# Tuning a nanobody against a cyanobacterial acyltransferase

The starting design was a 126-residue nanobody that laid its CDR3 across a strand and a helix of an acyltransferase from Cyanophyceae, with CDR1 alongside. Every structure and outcome here was computed, and none was measured in a lab.

Target: METKEKIEFAGLPLAVYREIAAHLRQVEGVEVSLIPQTSQEFDYNQSQVGGLWIEYTSSSNLQSRQRVRQILTYYQSQLKDKV

Starting nanobody: EVQLLESGGGEVQPGGSLRLSCAASGFTFSRYNMSWYRQAPGKQREWVSTISYGGSTNYAESVKGRFTISRDNAKNTLYLQMSSLRAEDTAVYYCAAGGLFKIYTSSGVSLLWDYWGQGTLVTVKP

This is the structural model for those sequences.
């Protein structure tokens, strides 16, 4: 069972990542970390573009994972409506 | 409401050709990346081809030179022209829309597809 995922979209503003993170953190068993674009760290947790780390704790379930996907789908659809 | 409806599947002899269509509604088609996937019985769904909203195309190595993806934004329709068909091309073919967010897992990298069609069956007879 996958317990950690990174979500990335090139050029997404940090403010939008913070908004997504805030919504995802409301989901039971979901922890979220922002990946800063300005960081110079070179491990797996630090990509060249901004992103989110999503971690599923032992209190998460299938509904938690479904809800995460619903939230991500919502934001992806909103980005296409804003040119 | 969003709909993606594939058509054009059928039975064909080896070496034959088919053209698949995917009629889209309920969203602004011209602003979406579009893709074809396929799934043979008992196998995982596999990526076939993607066309960006700007018209750039990519293909899986197994179909390069034989399949052509295209889109008609005025008709809200995605196409897959298939030629030189082989038995291994037998599968249900699905269209998908989205493809902006990348998802990285221990299994690799994938794209987030917002919408999927119900599929159309392509059978290449032996």
């Amino acid at each position: 069972m996958e317990t950690k995922e990174k979500i990335e979209f090139a050029g997404l503003p940090l403010a939008v990542y913070r908004e997504i993170a805030a919504h995802l953190r409301q989901v039971e068993g979901v922890e979220v970390s922002l990946i800063p674009q300005t960081s110079q760290e070179f491990d797996y947790n630090q990509s060249q573009v901004g992103g989110l780390w999503i971690e599923y704790t032992s209190s998460s379930n299938l509904q938690s994972r479904q809800r995460v996907r619903q939230i991500l789908t919502y934001y992806q659809s909103q980005l296409k409506d804003k040119v | 409401e969003v709909q993606l409806l594939e058509s054009g599947g059928g039975e064909v002899q080896p070496g034959g050709s088919l053209r698949l269509s995917c009629a889209a509604s309920g969203f602004t088609f011209s602003r979406y990346n579009m893709s074809w996937y396929r799934q043979a019985p008992g196998k995982q769904r596999e990526w076939v081809s993607t066309i960006s909203y700007g018209g750039s195309t990519n293909y899986a190595e197994s179909v390069k030179g034989r399949f052509t993806i295209s889109r008609d934004n005025a008709k809200n329709t995605l196409y897959l022209q298939m030629s030189s068909l082989r038995a291994e091309d037998t599968a249900v073919y699905y269209c998908a829309a989205g493809g902006l967010f990348k998802i990285y897992t221990s299994s690799g990298v994938s794209l987030l597809w917002d919408y999927w069609g119900q599929g159309t069956l392509v059978t290449v007879k032996p």

Numbering runs sequentially along each chain, without an antibody scheme. The binder's Lys102 and Tyr104 paired backbone to backbone with Glu8 and Lys6 of the target strand. Binder Phe101 sat among hydrophobic side chains between strand and helix, while several CDR3 residues hydrogen-bonded to the target's helical Gln76. In CDR1, Arg31 and Tyr32 rested against target Lys80.

## Mutant 1: D114N

Asp114, late in CDR3, lay against target Thr73 and Gln76 and hydrogen-bonded to the latter. Predicted affinity for the D114N variant went up, making it the incumbent, the best design so far.

Asn114 kept the Gln76 bond and added one to the backbone of target Thr73. An amide can donate a hydrogen bond to a backbone carbonyl, which a carboxylate cannot, and that probably explained the gain.

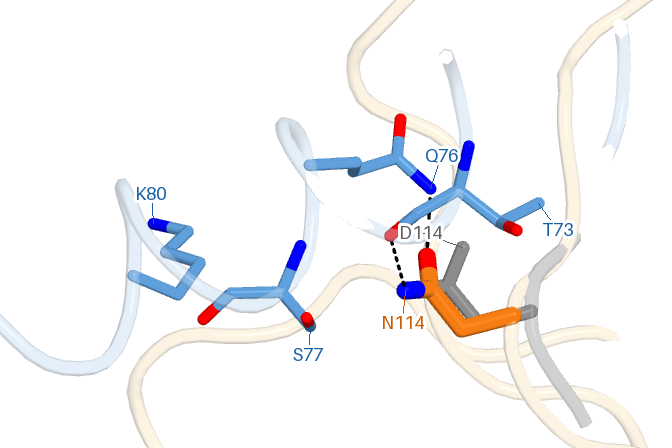
D114N beside target Thr73, Gln76, Ser77 and Lys80, with the old side chain gray, the new one orange and target residues blue. These views use one predicted model apiece and draw its polar contacts as dashes; a bond that most other predictions lack is treated as absent in the text.

## Mutant 2: Y32I, G99R, I103L

Binder Tyr32 touched target Lys80, Gly99 grazed target Gln76, and Ile103 leaned on target Ile7. The binder bearing these replacements was predicted to fall far short of the incumbent.

It could not be placed reliably on the target. Arginine may have been too large for the glycine's space, but the three effects could not be separated.

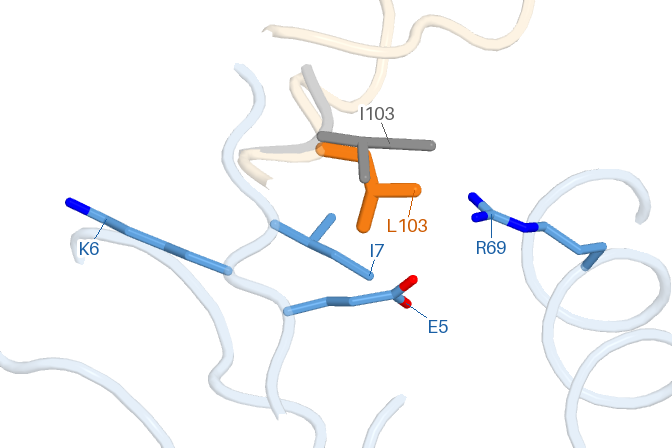
I103L with target Glu5, Lys6, Ile7 and Arg69.

## Mutant 3: R31N

Binder Arg31 rested on target Lys80 and bonded to it through its own backbone. When R31N was evaluated, it was predicted to bind about as strongly as the incumbent, and it was not kept.

Asn31 still touched that lysine and hydrogen-bonded to its backbone, suggesting that arginine's length and charge were dispensable.

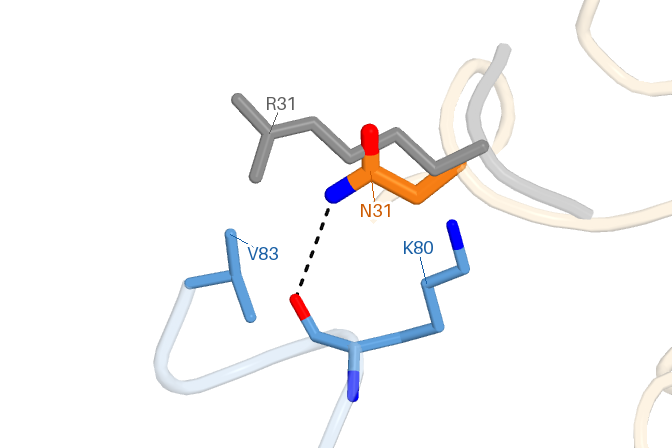
R31N near target Lys80 and Val83.

## Mutant 4: F101L

In the incumbent, Phe101 nestled against target Ile7, Phe9, Leu12 and Gln76. The F101L variant was expected to bind less avidly.

Leu101 kept the backbone bond to target Gln76 and touched target Ile7, Phe9 and Leu72, but the binder's neighbouring Leu100 lost contact with Phe9. The smaller, nonaromatic side chain probably filled this hydrophobic patch less well.

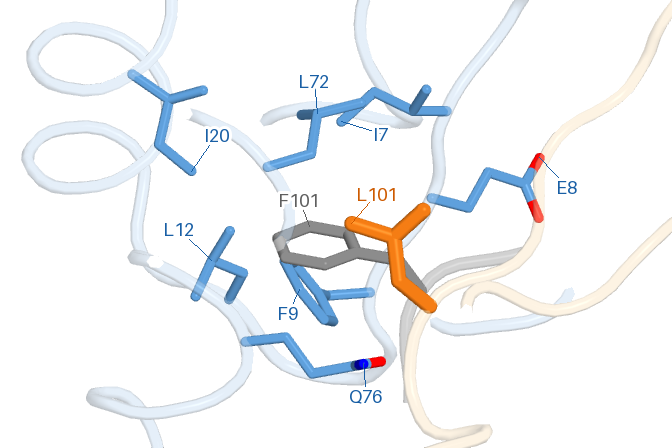
F101L among target Ile7, Phe9, Leu12, Ile20 and Leu72.

## Mutant 5: R31T, Y32L, Y104S

Binder Arg31 and Tyr32 both met target Lys80, while Tyr104 lay over target Lys6 and Glu8, hydrogen-bonding to the glutamate. Predicted affinity for this variant stayed about the same, and the incumbent remained.

Thr31 still touched target Lys80, whereas Leu32 only brushed target Gln76. Ser104 preserved the strand pairing but let go of target Glu8, which formed a salt bridge with binder Lys102. That bridge may have offset the losses, which included binder Ser106's backbone bond to target Glu2.

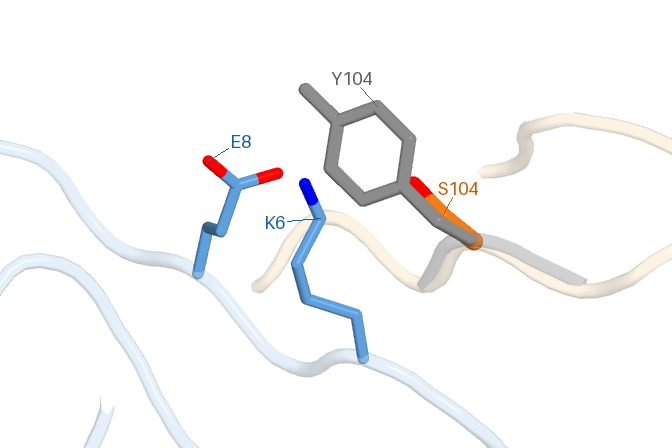
Y104S opposite target Lys6 and Glu8.

## Mutant 6: L100M, K102H, Y104E

Binder Leu100 contacted target Phe9, Gln76 and Lys80, while Lys102 and Tyr104 supplied the binder's side of the strand pairing. In the modelling, the binder bearing these replacements underperformed the incumbent by a wide margin.

No dependable binding geometry emerged. Adding an acid while removing a lysine beside target Glu8 plausibly caused repulsion, though methionine could also have contributed.

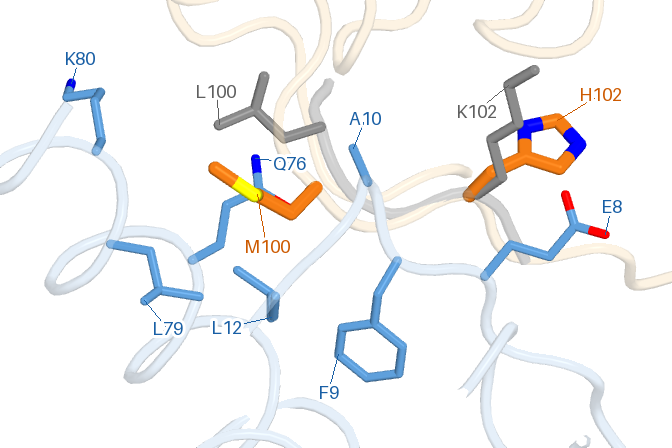
L100M and K102H near target Glu8, Phe9, Gln76 and Lys80.

## Mutant 7: T105S, S106P, N114S

Binder Thr105 touched target Glu2 and Glu5, Ser106 hydrogen-bonded to target Glu2, and Asn114 bridged target Thr73 and Gln76. On evaluation, this mutant was predicted to bind more weakly than the incumbent.

Ser105 and Pro106 only skimmed the target's N-terminal stretch, and Ser114 retained just the bond to target Gln76. Proline has neither a backbone NH nor a hydroxyl, so lost hydrogen bonds at both sites were a reasonable explanation.

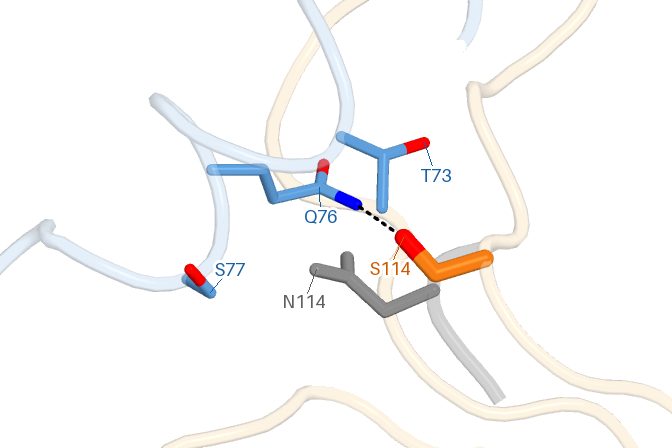
N114S beside target Thr73, Gln76 and Ser77.

## Mutant 8: G54D, T105S, N114D

Gly54 in CDR2 had no stable target contact, Thr105 met target Glu2 and Glu5, and Asn114 held target Thr73 and Gln76. The variant was expected to bind less avidly than the incumbent.

Asp54 remained unengaged, Ser105 touched only target Glu2, and Asp114 lost the bond to target Thr73's backbone. Since this undid the gain of mutant 1, the reversion probably accounted for at least part of the decline.

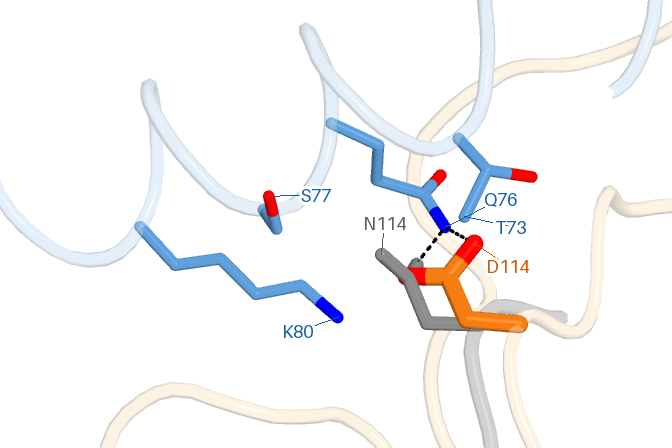
N114D with target Thr73, Gln76, Ser77 and Lys80.

## Mutant 9: G98P

Binder Gly98 made only glancing contact with target Gln76. Predicted affinity for the G98P variant dropped sharply.

The complex had no trustworthy arrangement, and so slight a contact could hardly explain that. Proline restricts backbone angles and may have prevented CDR3 from adopting its binding shape.

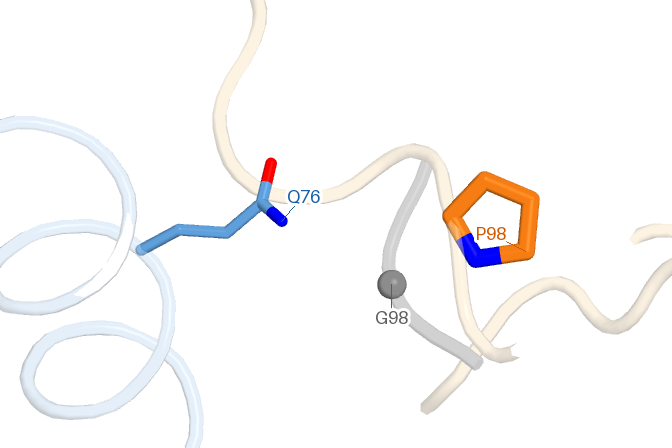
G98P laid onto the earlier design's pose, near target Gln76.

## Mutant 10: T105H, L112K, N114R

Binder Thr105 lay by target Glu2 and Glu5, Leu112 covered target Leu72, Thr73 and Gln76, and Asn114 bonded to the same helix. The binder bearing these replacements was computed to perform far below the incumbent.

Its placement was too uncertain to assign contacts. Long cationic side chains may have suited this partly hydrophobic helix face poorly, although the histidine could not be excluded as a cause.

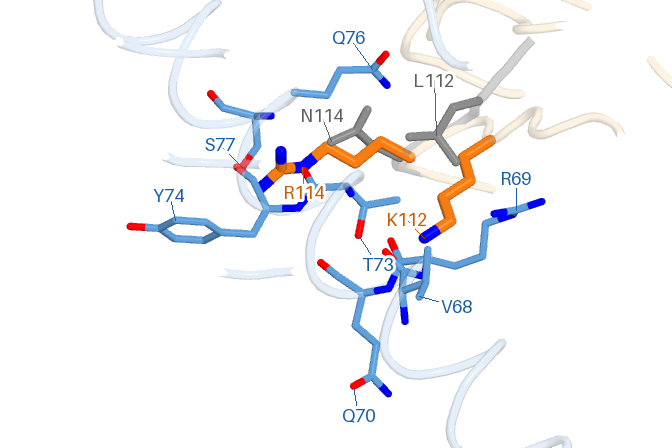
N114R and L112K laid onto the earlier design's pose, near target Arg69, Thr73 and Gln76.

## Mutant 11: R31N, Y32W, L100G

Binder Arg31, Tyr32 and Leu100 all touched target Lys80, with the leucine also reaching target Phe9 and Gln76. Once evaluated, this mutant was predicted to bind more strongly than the incumbent and took its place, carrying D114N along.

Trp32 spread over target Ser77 and Lys80 and hydrogen-bonded to target Asp81, as did the backbone of binder Thr28. Asn31 bonded to target Lys80's backbone, and Gly100 kept only its backbone bond to target Gln76. R31N alone had been neutral, which pointed toward the other replacements. Perhaps removing leucine let the larger indole settle against the helix, but neither change was tested alone.

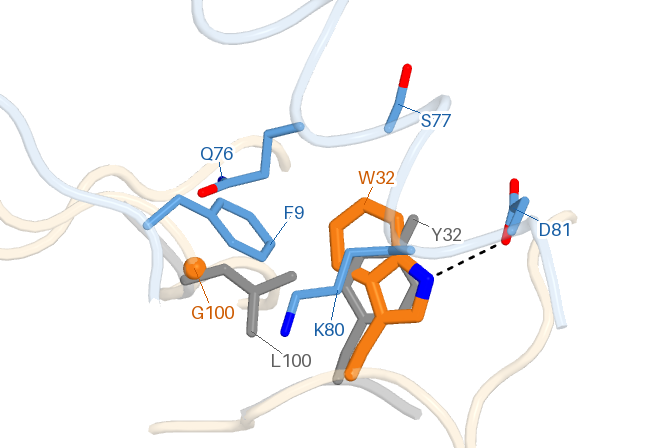
L100G and Y32W with target Phe9, Gln76, Ser77, Lys80 and Asp81.

## Mutant 12: G99L

In the new incumbent, Gly99 scarcely met target Gln76. The G99L variant was expected to bind far less avidly.

As with the arginine-containing mutant 2, no convincing complex formed. This position probably needed glycine's small size or its unusual backbone freedom.

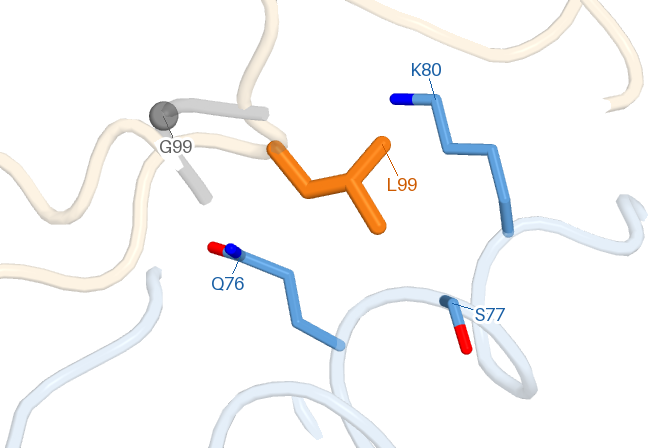
G99L near target Gln76, Ser77 and Lys80.

## Mutant 13: F101P

Binder Phe101 now contacted target Ile7, Phe9, Ile20, Leu72, Tyr75 and Gln76, with a backbone bond to the last. Predicted affinity for the F101P variant fell steeply.

Its contacts could not be read with confidence. Proline removed both the aromatic ring and the backbone NH, probably emptying the hydrophobic patch and distorting the loop.

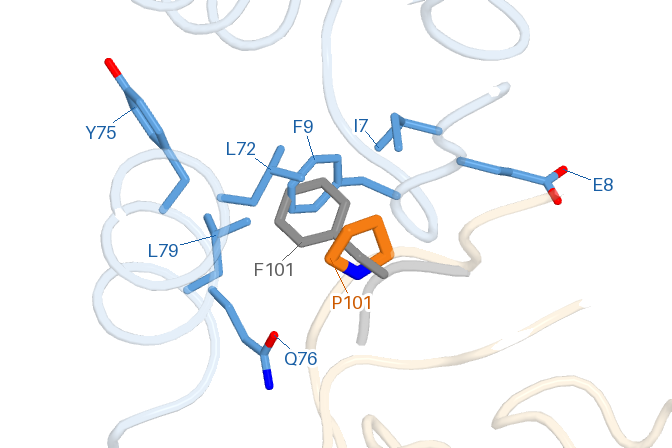
F101P among target Ile7, Phe9, Leu72, Tyr75 and Gln76.

## Mutant 14: W32Y, G100L, N114T

Binder Trp32 engaged target Ser77, Lys80 and Asp81, Gly100 bonded to target Gln76, and Asn114 held target Thr73 and Gln76. The binder bearing these replacements was predicted to underperform the incumbent badly.

Tyr32 bonded to target Asp81 but missed Ser77, and Leu100 regained its earlier contacts. Thr114 lacked the bond to target Thr73's backbone, and binder Leu112 slipped off that residue. This mutant differed from mutant 3 only by Thr114, suggesting that threonine added to the cost of the two reversions.

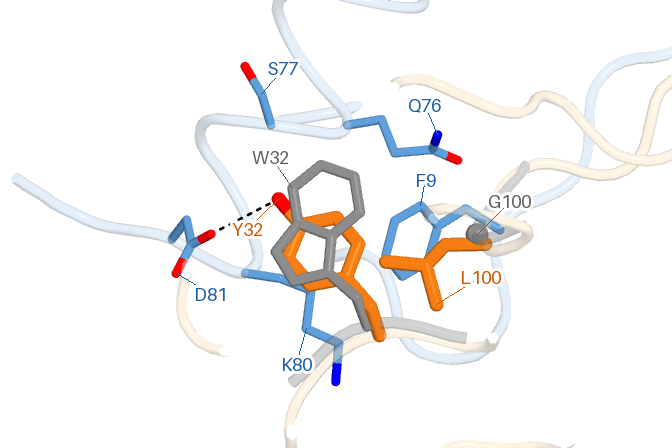
W32Y and G100L beside target Phe9, Gln76, Ser77, Lys80 and Asp81.

## Mutant 15: W32Y, S106P, N114S

Binder Trp32 lay on target Ser77 and Lys80, Ser106 bonded to target Glu2, and Asn114 to target Thr73 and Gln76. Evaluation predicted weaker binding than for the incumbent.

Tyr32 again reached target Lys80 and Asp81 without Ser77. Pro106 touched target Glu2 but made no hydrogen bond, and binder Ser114 and Leu112 both lost target Thr73. Any of these losses could have contributed.

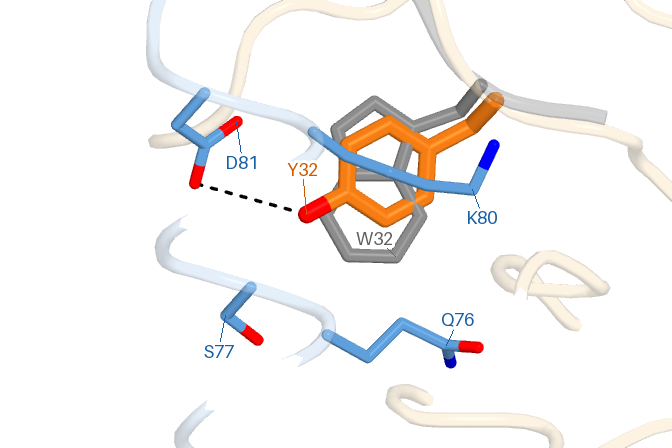
W32Y against target Gln76, Ser77, Lys80 and Asp81.

## Mutant 16: G100I, Y104R, Y115I

Binder Gly100 bonded to target Gln76, Tyr104 covered target Lys6 and Glu8, and Tyr115 grazed target Ser77. This variant was expected to bind much less avidly than the incumbent.

Ile100 pressed on target Gln76 and Lys80, Arg104 formed a salt bridge with target Glu8, and Ile115 had no lasting contact. Elsewhere, binder Thr28, Phe101 and Leu112 lost target Asp81, Ile20 and Thr73, respectively. The branched Ile100 or the loss of Tyr115 may have shifted the loops enough to outweigh the new contacts.

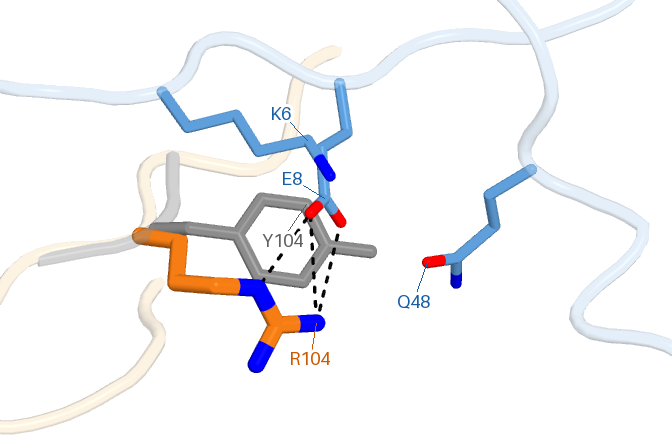
Y104R near target Lys6, Glu8 and Gln48.

## What this target wants from a binder

The best design was mutant 11, carrying R31N, Y32W, L100G and D114N. It was predicted to bind far better than the start, with moderate confidence in the modelled interface.

Final nanobody: EVQLLESGGGEVQPGGSLRLSCAASGFTFSNWNMSWYRQAPGKQREWVSTISYGGSTNYAESVKGRFTISRDNAKNTLYLQMSSLRAEDTAVYYCAAGGGFKIYTSSGVSLLWNYWGQGTLVTVKP

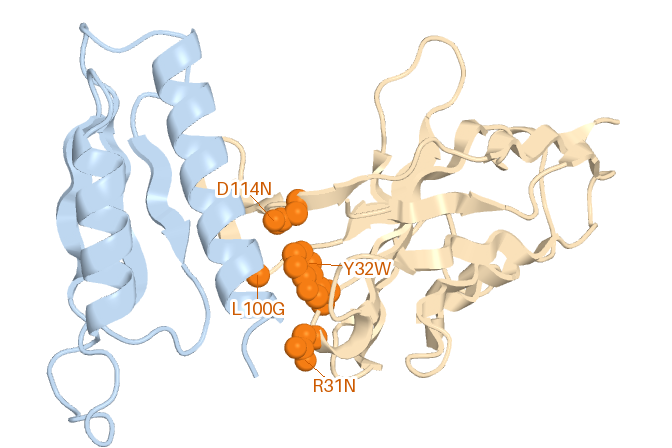
The whole final complex, with the target pale blue, the binder pale orange and side chains that differ from the start as orange spheres.

The predictions favored a CDR3 that paired with the target strand through binder positions 102 and 104, set the aromatic Phe101 between strand and helix, and surrounded target Gln76 with hydrogen bonds. At binder position 114 they favored asparagine, whose amide reached the backbone of target Thr73. Trp32 together with Gly100 suited the helix end around target Lys80 and Asp81. A hydrophobic Leu112 and a hydrogen-bonding Ser106 also looked worth keeping in the binder, though both were changed only in combinations.

Binder position 31 was permissive, and position 104 accepted serine in one combination. The predictions argued against proline at binder positions 98 and 101, bulk at 99 and a smaller side chain at 101. More tentatively, they disfavored an acid at 104 and positive charges at 112 and 114.